Editing a nanobody against a dinitrogenase iron-molybdenum cofactor biosynthesis domain-containing protein

Target sequence: MSTEKFKTAFIAYVPDAEPQRDKCKIETSLYELTSILVKDEDQAIEVCQELVKQGIHSIILCPGFTHKTIGKIIEATGEKVGISVARGDDKSTKIALKAMEEAGWFKEKSKE

Starting nanobody, numbered sequentially along the chain: QVQLVESGGGLVQAGGSLRLSCAASGSIGIIYRMGWYRQAPGKQRELVAAIYGNGYLDYADSVKGRFTISRDNAKNTVYLQMNSLKPGDTAVYYCNLLARNKGEYLKYWGQGTQVTVSS

Computed backbone of the complex, before any changes:
């Protein structure tokens, strides 16, 4: 008798992401983890809705998701999947943000 | 379009206090960090104080215990209360914002406000 795996996804905001290209899956006999990168809220919602159609059980959102966006995702997925949010804790968020800056995450805004 | 407007700089005697403010105008999505850098003549620009999106407060060692950063979320405004000022605090102070706005990750700078501490 085959047993359905526990299927999860991790969604992260990345400024140059293309979710059709930028994804991967890790599997064991019990578990699937799909990681998908998105660049904005619209992509995040679309990806989450597609994951629901594919039978995902739980979605983990990276720390860059606001309370407002999380609410939109819960609504858009019809409350059919578990939603969890990773958080940036205390001063460790400084370490991550510094690395993001050094990687070129943030563009200098011109006066235009 | 987001603009940062600084105020509160000026000339003050050593031991005195100043309060800087920085108001962000326009529509802002996600704030990752908002805070203050300073640059004295002949020196590199350095972080003074910042508030991170998760509420973490960060201070340069040279200002700990003397400076306090705070935020008024309703006004998208950050304040720097500077007490026990020293001549070594003399610099141009720049407001800095790291944000994600309409799918773009952007770094904004204010025009700077001069703080001069006389002995």
């Amino acid at each position: 008798m085959s047993t359905e795996k526990f299927k999860t996804a991790f969604i992260a905001y990345v400024p140059d992401a293309e979710p059709q290209r930028d994804k991967c899956k890790i599997e064991t006999s019990l578990y699937e983890l799909t990681s998908i990168l998105v660049k904005d809220e619209d992509q995040a919602i679309e990806v989450c809705q597609e994951l629901v159609k594919q039978g995902i059980h739980s979605i983990i959102l990276c720390p860059g998701f606001t309370h407002k966006t999380i609410g939109k995702i819960i609504e858009a997925t019809g409350e059919k999947v578990g939603i969890s949010v990773a958080r940036g804790d205390d001063k460790s968020t400084k370490i991550a943000l510094k690395a993001m800056e050094e990687a070129g995450w943030f563009k200098e805004k011109s006066k235009e | 379009q987001v603009q940062l407007v600084e105020s509160g700089g000026g000339l003050v005697q050593a031991g005195g206090s100043l309060r800087l403010s920085c108001a962000a105008s326009g529509s802002i999505g996600i704030i990752y960090r908002m805070g203050w850098y300073r640059q004295a003549p002949g020196k590199q620009r350095e972080l003074v104080a910042a508030i991170y999106g998760n509420g973490y407060l960060d201070y340069a060692d040279s200002v700990k215990g003397r400076f306090t950063i705070s935020r008024d979320n309703a006004k998208n405004t950050v304040y720097l209360q500077m007490n026990s000022l020293k001549p070594g605090d003399t610099a141009v102070y720049y407001c800095n914002l790291l944000a994600r706005n309409k799918g773009e990750y952007l770094k904004y700078w204010g025009q700077g406000t001069q703080v001069t501490v006389s002995s």

All structures and effects on binding described here were computed, not measured.

1. Introduced into the binder, Y52N+Y56H gave a lower predicted affinity. The two CDR2 tyrosines had together covered target Asp90, Lys91, Thr93, Lys94 and Leu97. The variant could not be placed reliably, so its contacts offered no explanation, though smaller polar side chains might cover that patch poorly.

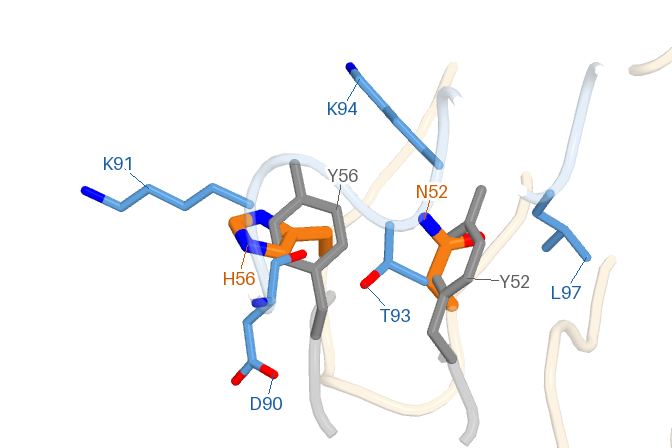
Y52N+Y56H beside target Asp90, Lys91, Thr93, Lys94 and Leu97, with old side chains gray, new ones orange and target residues blue. These views use one predicted model apiece and draw its polar contacts as dashes; the text counts only contacts that most of the models share.

2. The Y56P+L98F variant was predicted to bind less tightly than the parent sequence. Proline kept only target Lys94 of the tyrosine's three partners, while Phe98 in CDR3 held target Glu101 and Phe106 but lost Leu97. Binder Asn54 also lost a hydrogen bond. Either edit could have been responsible.

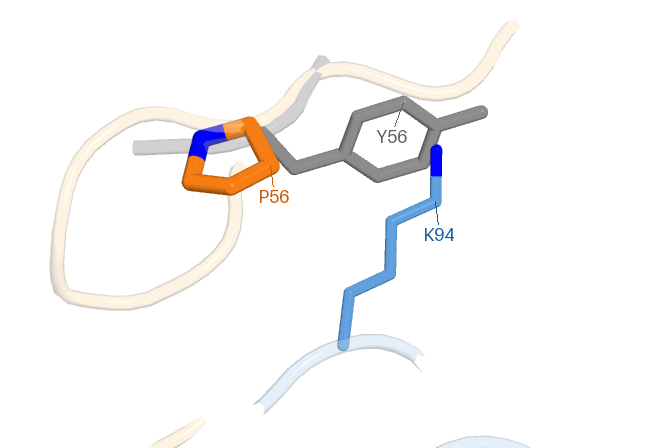
Y56P near target Lys94, with the old binder overlaid on the new pose.

3. Introducing K107N left the modelled affinity about unchanged. This CDR3 residue lost its salt bridge to target Glu101 but kept its backbone hydrogen bonds to target Lys107 and Lys109. Its backbone pairing probably mattered more than its charge.

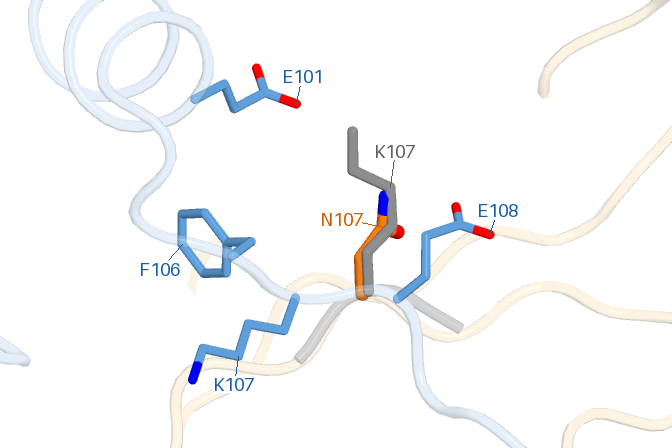
K107N with target Glu101, Lys107 and Glu108.

4. With Y105M+L106W in CDR3, predicted affinity was roughly conserved. Methionine, long and flexible, retained the tyrosine's contacts with target Pro15, Trp105 and Phe106 and its backbone bond to target Lys107. Tryptophan extended the leucine's contact with target Lys109 to Lys107 and Glu108, without evident net benefit.

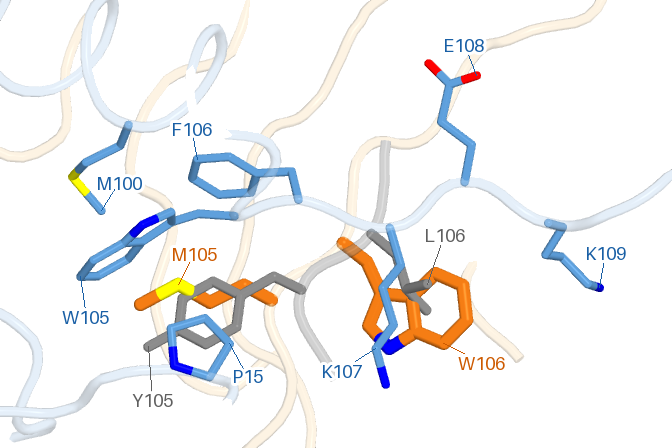
Y105M+L106W with target Pro15, Trp105, Phe106 and Lys109.

5. The Y56V+R100H variant was expected to bind about as tightly as the parent sequence. Valine gave up most of the tyrosine's packing, just grazing target Asp90. In CDR3, His100 stayed against target Tyr13 and switched its hydrogen bond from the target's Lys39 backbone to Gly64, while binder Lys102 engaged target Glu41. Gains and losses may have cancelled.

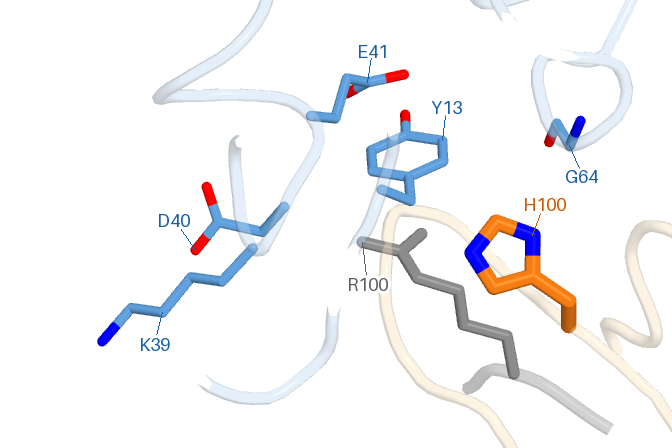
R100H with target Tyr13, Lys39, Glu41 and Gly64.

6. Introducing Y32F+L106N increased the predicted affinity, and this became the parent sequence. Phe32 in CDR1 sat against target Leu97, Met100 and Phe106 as the tyrosine had, Asn106 still touched target Lys109, and binder Tyr105 gained target Met100. Removing a hydroxyl from a hydrophobic patch may have helped, but the contacts changed little and neither edit was tested alone.

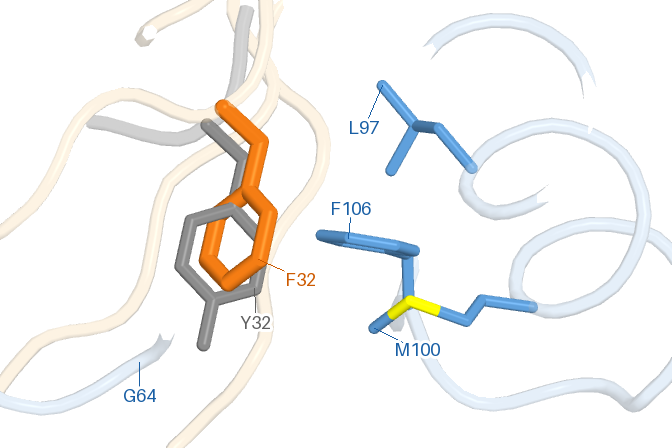
Y32F with target Leu97, Met100 and Phe106.

7. D58Y+K107Y severely compromised the computed affinity, and no trustworthy pose emerged. Binder Asp58 in CDR2 had formed a salt bridge with target Lys94, and binder Lys107 with target Glu101 and Glu108. Since step 3 had tolerated losing the lysine's charge, the missing aspartate or the added bulk seemed likelier causes.

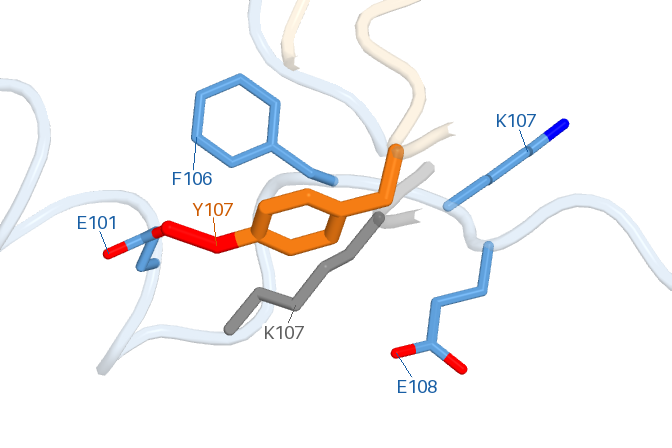
K107Y with target Glu101, Lys107 and Glu108.

8. The I30F+Y108K variant was predicted to bind more tightly and was carried forward. In CDR1, Ile30 had touched target Gly64 and Thr66, whereas phenylalanine spanned the loop from Pro63 to Thr66. Lys108 in CDR3 kept little of the tyrosine's contact with target Lys109. The broader ring contact was a plausible source of the gain, though not an isolated one.

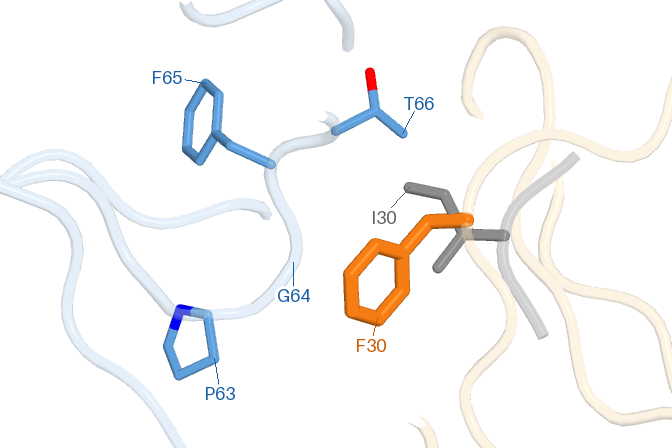
I30F with target Pro63, Gly64, Phe65 and Thr66.

9. Introducing R100N raised the modelled affinity, giving a new parent sequence. Asparagine kept target Tyr13 but dropped the arginine's packing and hydrogen bond at target Gly64. Binder Phe32 now reached target Pro63 and Gly64 instead of Met100, binder Phe30 lost target Pro63 and Thr66, and binder Lys102 gained a backbone bond to target Glu41. The shorter side chain may have let the loops settle more favorably.

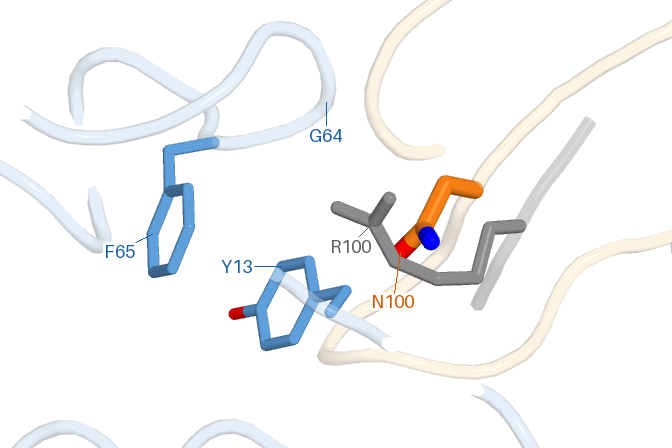
R100N with target Tyr13, Gly64 and Phe65.

10. With Y52S+Y56N, predicted affinity fell sharply. Serine made no lasting contact where Tyr52 had covered target Thr93, Lys94 and Leu97. Asn56 hydrogen-bonded to the target's Asp90 backbone but lost Lys91 and Lys94. One polar bond apparently could not replace two rings lying along the target helix.

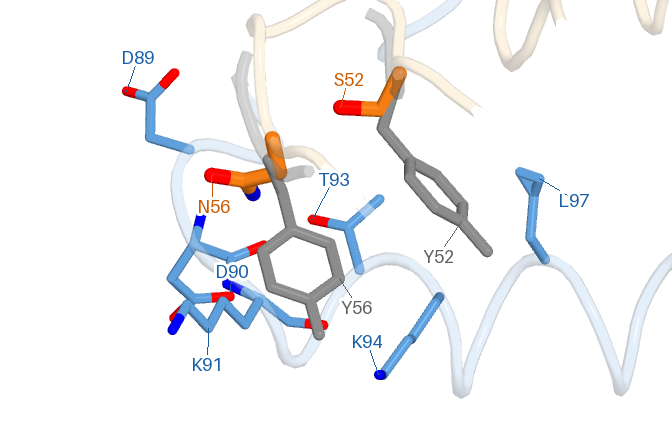
Y52S+Y56N with target Asp90, Lys91, Thr93, Lys94 and Leu97.

11. Taken alone, Y56F was expected to bind about as tightly as the parent sequence, which was retained. Phenylalanine preserved the contacts with target Asp90, Lys91 and Lys94, suggesting that the hydroxyl added little. A ring can rest on a lysine's hydrocarbon stem without it.

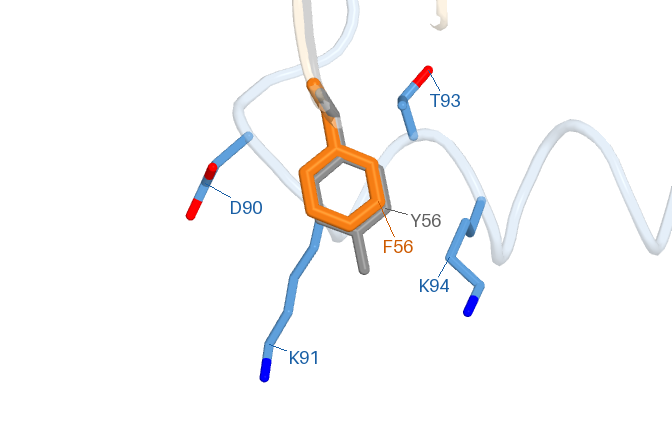
Y56F with target Asp90, Lys91 and Lys94.

12. Introducing Y105I greatly decreased the predicted affinity. By now the tyrosine touched target Tyr13, Pro15, Met100, Trp105 and Phe106 and hydrogen-bonded to the backbones of target Tyr13 and Lys107. Isoleucine kept only Trp105 and Phe106. Being short and beta-branched, it probably lacked the reach that methionine had offered in an earlier parent sequence.

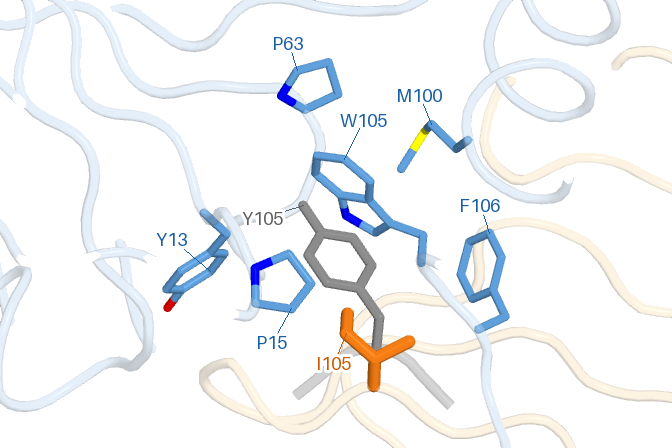
Y105I with target Tyr13, Pro15, Met100, Trp105 and Phe106.

13. N54R+Y56R gave a far lower computed affinity. Asn54 in CDR2 had hydrogen-bonded to the backbones of target Gly88 and Asp90. Arg54 lost both bonds and approached target Arg87, while Arg56 sat near target Lys94. Charge repulsion likely added to the cost, despite a new backbone bond from Arg56 to target Asp90.

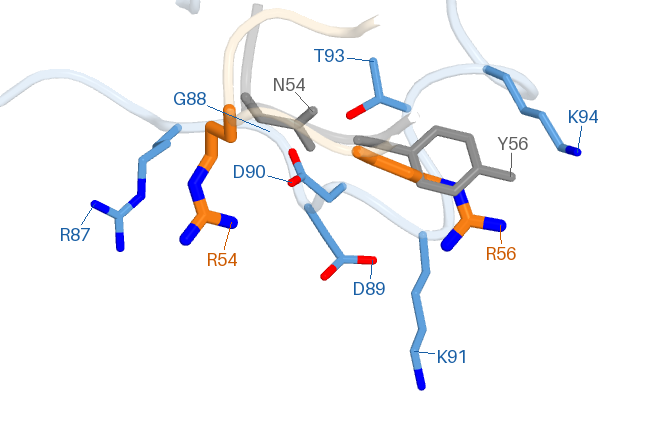
N54R+Y56R with target Arg87, Gly88, Asp90 and Lys94.

14. The Y52L+G103D variant was predicted to bind much less tightly. Leucine held target Thr93 and Lys94 but missed Leu97. In CDR3, Gly103 had brushed target Tyr13, Lys39 and Asp40, whereas aspartate found no stable partner. Reduced helix coverage or lost loop flexibility could each have contributed.

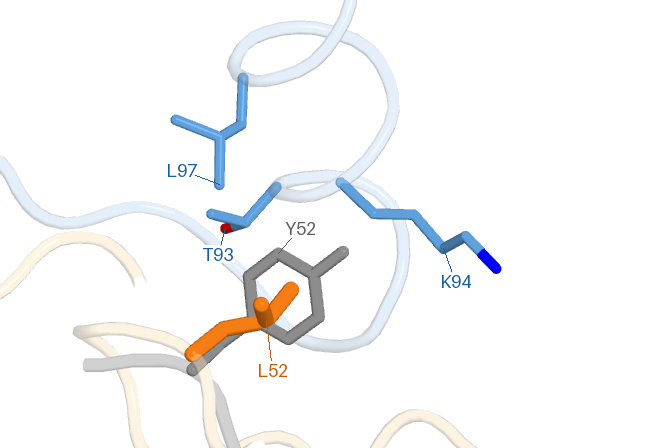
Y52L with target Thr93, Lys94 and Leu97.

15. Introducing K102H+Y105L cut the modelled affinity steeply. His102 lost the lysine's backbone bond to target Glu41 and made only glancing contacts. Leu105 kept target Pro15, Trp105, Phe106 and the Lys107 backbone bond but, like isoleucine, missed target Tyr13 and Met100. Both losses may have counted.

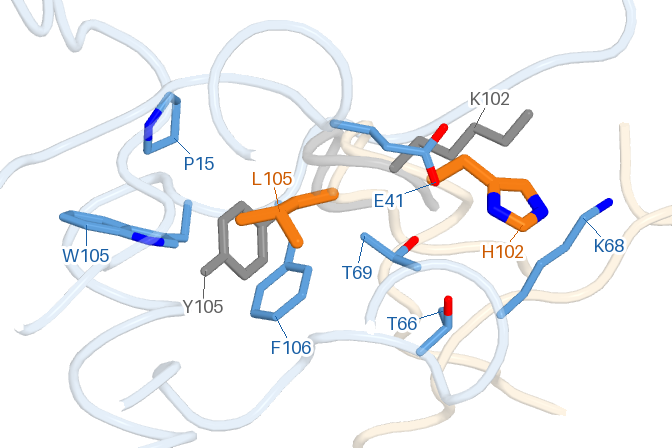
K102H+Y105L with target Pro15, Glu41, Trp105 and Phe106.

16. With L98M+A99D in CDR3, predicted affinity was badly compromised. Methionine matched the leucine's contacts with target Leu97, Glu101 and Phe106, and Asp99, like alanine, only skimmed target Phe106. The damage may have been indirect, since binder Arg33 lost its salt bridge to target Glu101 and binder Phe32 left target Pro63 and Gly64.

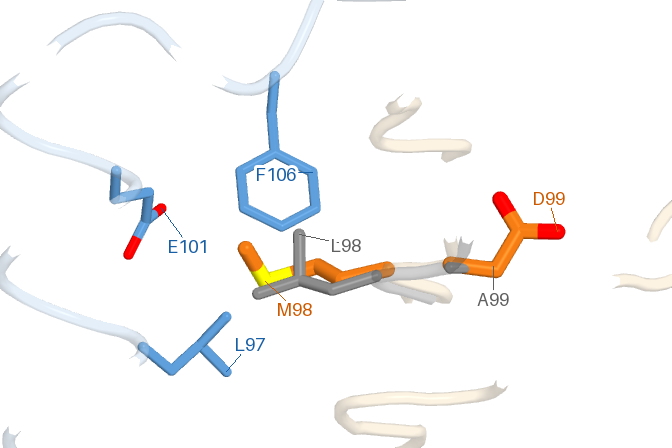
L98M+A99D with target Leu97, Glu101 and Phe106.

17. The G29A+N106D variant was expected to bind far more weakly. Ala29 in CDR1 grazed target Thr66 as glycine had, and Asp106 added a salt bridge to target Lys109. These local contacts did not explain the drop. Elsewhere, binder Asn100 lost target Tyr13 and binder Lys102 lost its bond to target Glu41, hinting at shifted loops.

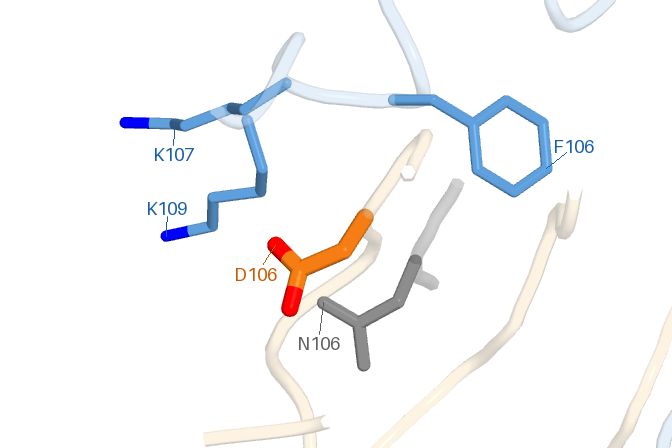
N106D with target Phe106, Lys107 and Lys109.

18. Introducing F32E decreased the predicted affinity. The ring had contacted target Pro63, Gly64, Leu97 and Phe106, whereas glutamate only brushed Leu97. Neighboring binder Arg33 also lost target Leu97 and its salt bridge to Glu101. A carboxylate was probably a poor match for this nonpolar surface.

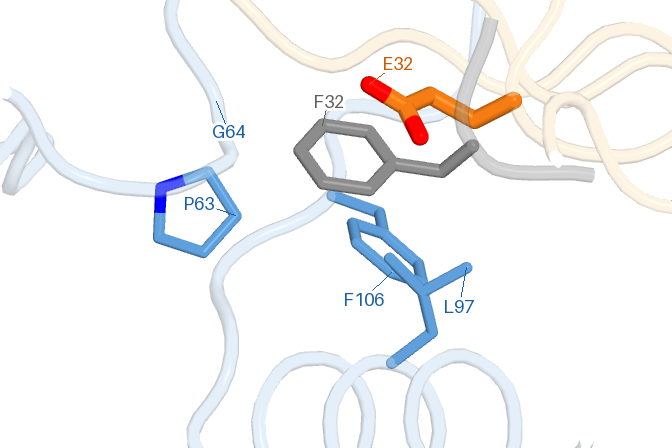
F32E with target Pro63, Gly64, Leu97 and Phe106.

The best design came from step 9 and carried I30F+Y32F+R100N+L106N+Y108K. It had a confidently modelled interface and was predicted to bind far better than the starting nanobody.

Final sequence: QVQLVESGGGLVQAGGSLRLSCAASGSIGFIFRMGWYRQAPGKQRELVAAIYGNGYLDYADSVKGRFTISRDNAKNTVYLQMNSLKPGDTAVYYCNLLANNKGEYNKKWGQGTQVTVSS

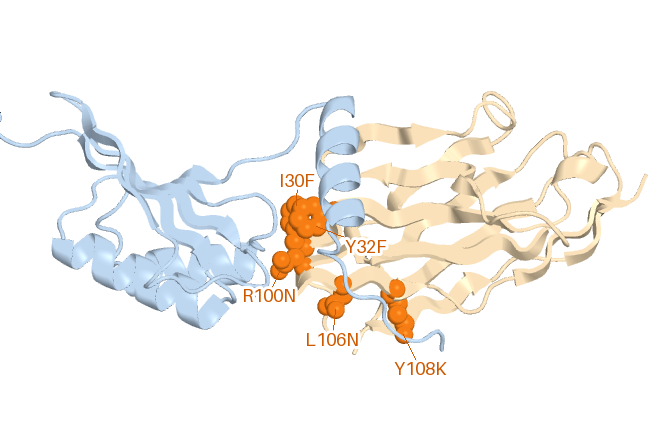
The final complex, with the target pale blue, the binder pale orange and side chains that differ from the start as orange spheres.

For this target, the predictions favored aromatic side chains at binder position 32, against target Pro63, Gly64, Leu97 and Phe106, and at 105, where tyrosine reached from target Tyr13 to Phe106. They also favored keeping binder Tyr52 on the target's Thr93 to Leu97 stretch, although it was never changed alone. Binder position 56 accepted either tyrosine or phenylalanine, and position 100 did better with asparagine than arginine. Phe30, Asn106 and Lys108 each entered the binder as part of a favorable pair.

The preferred polar contacts were binder Asn54 with the target's Gly88 and Asp90 backbone, salt bridges from binder Arg33 to target Glu101 and binder Asp58 to target Lys94, and backbone bonds from binder positions 102, 105 and 107. The predictions argued against glutamate at binder 32 and isoleucine at 105. From paired edits, they also cautioned against shrinking Tyr52, placing arginines near target Arg87 and Lys94, or adding aspartates to CDR3, even where one formed a new salt bridge.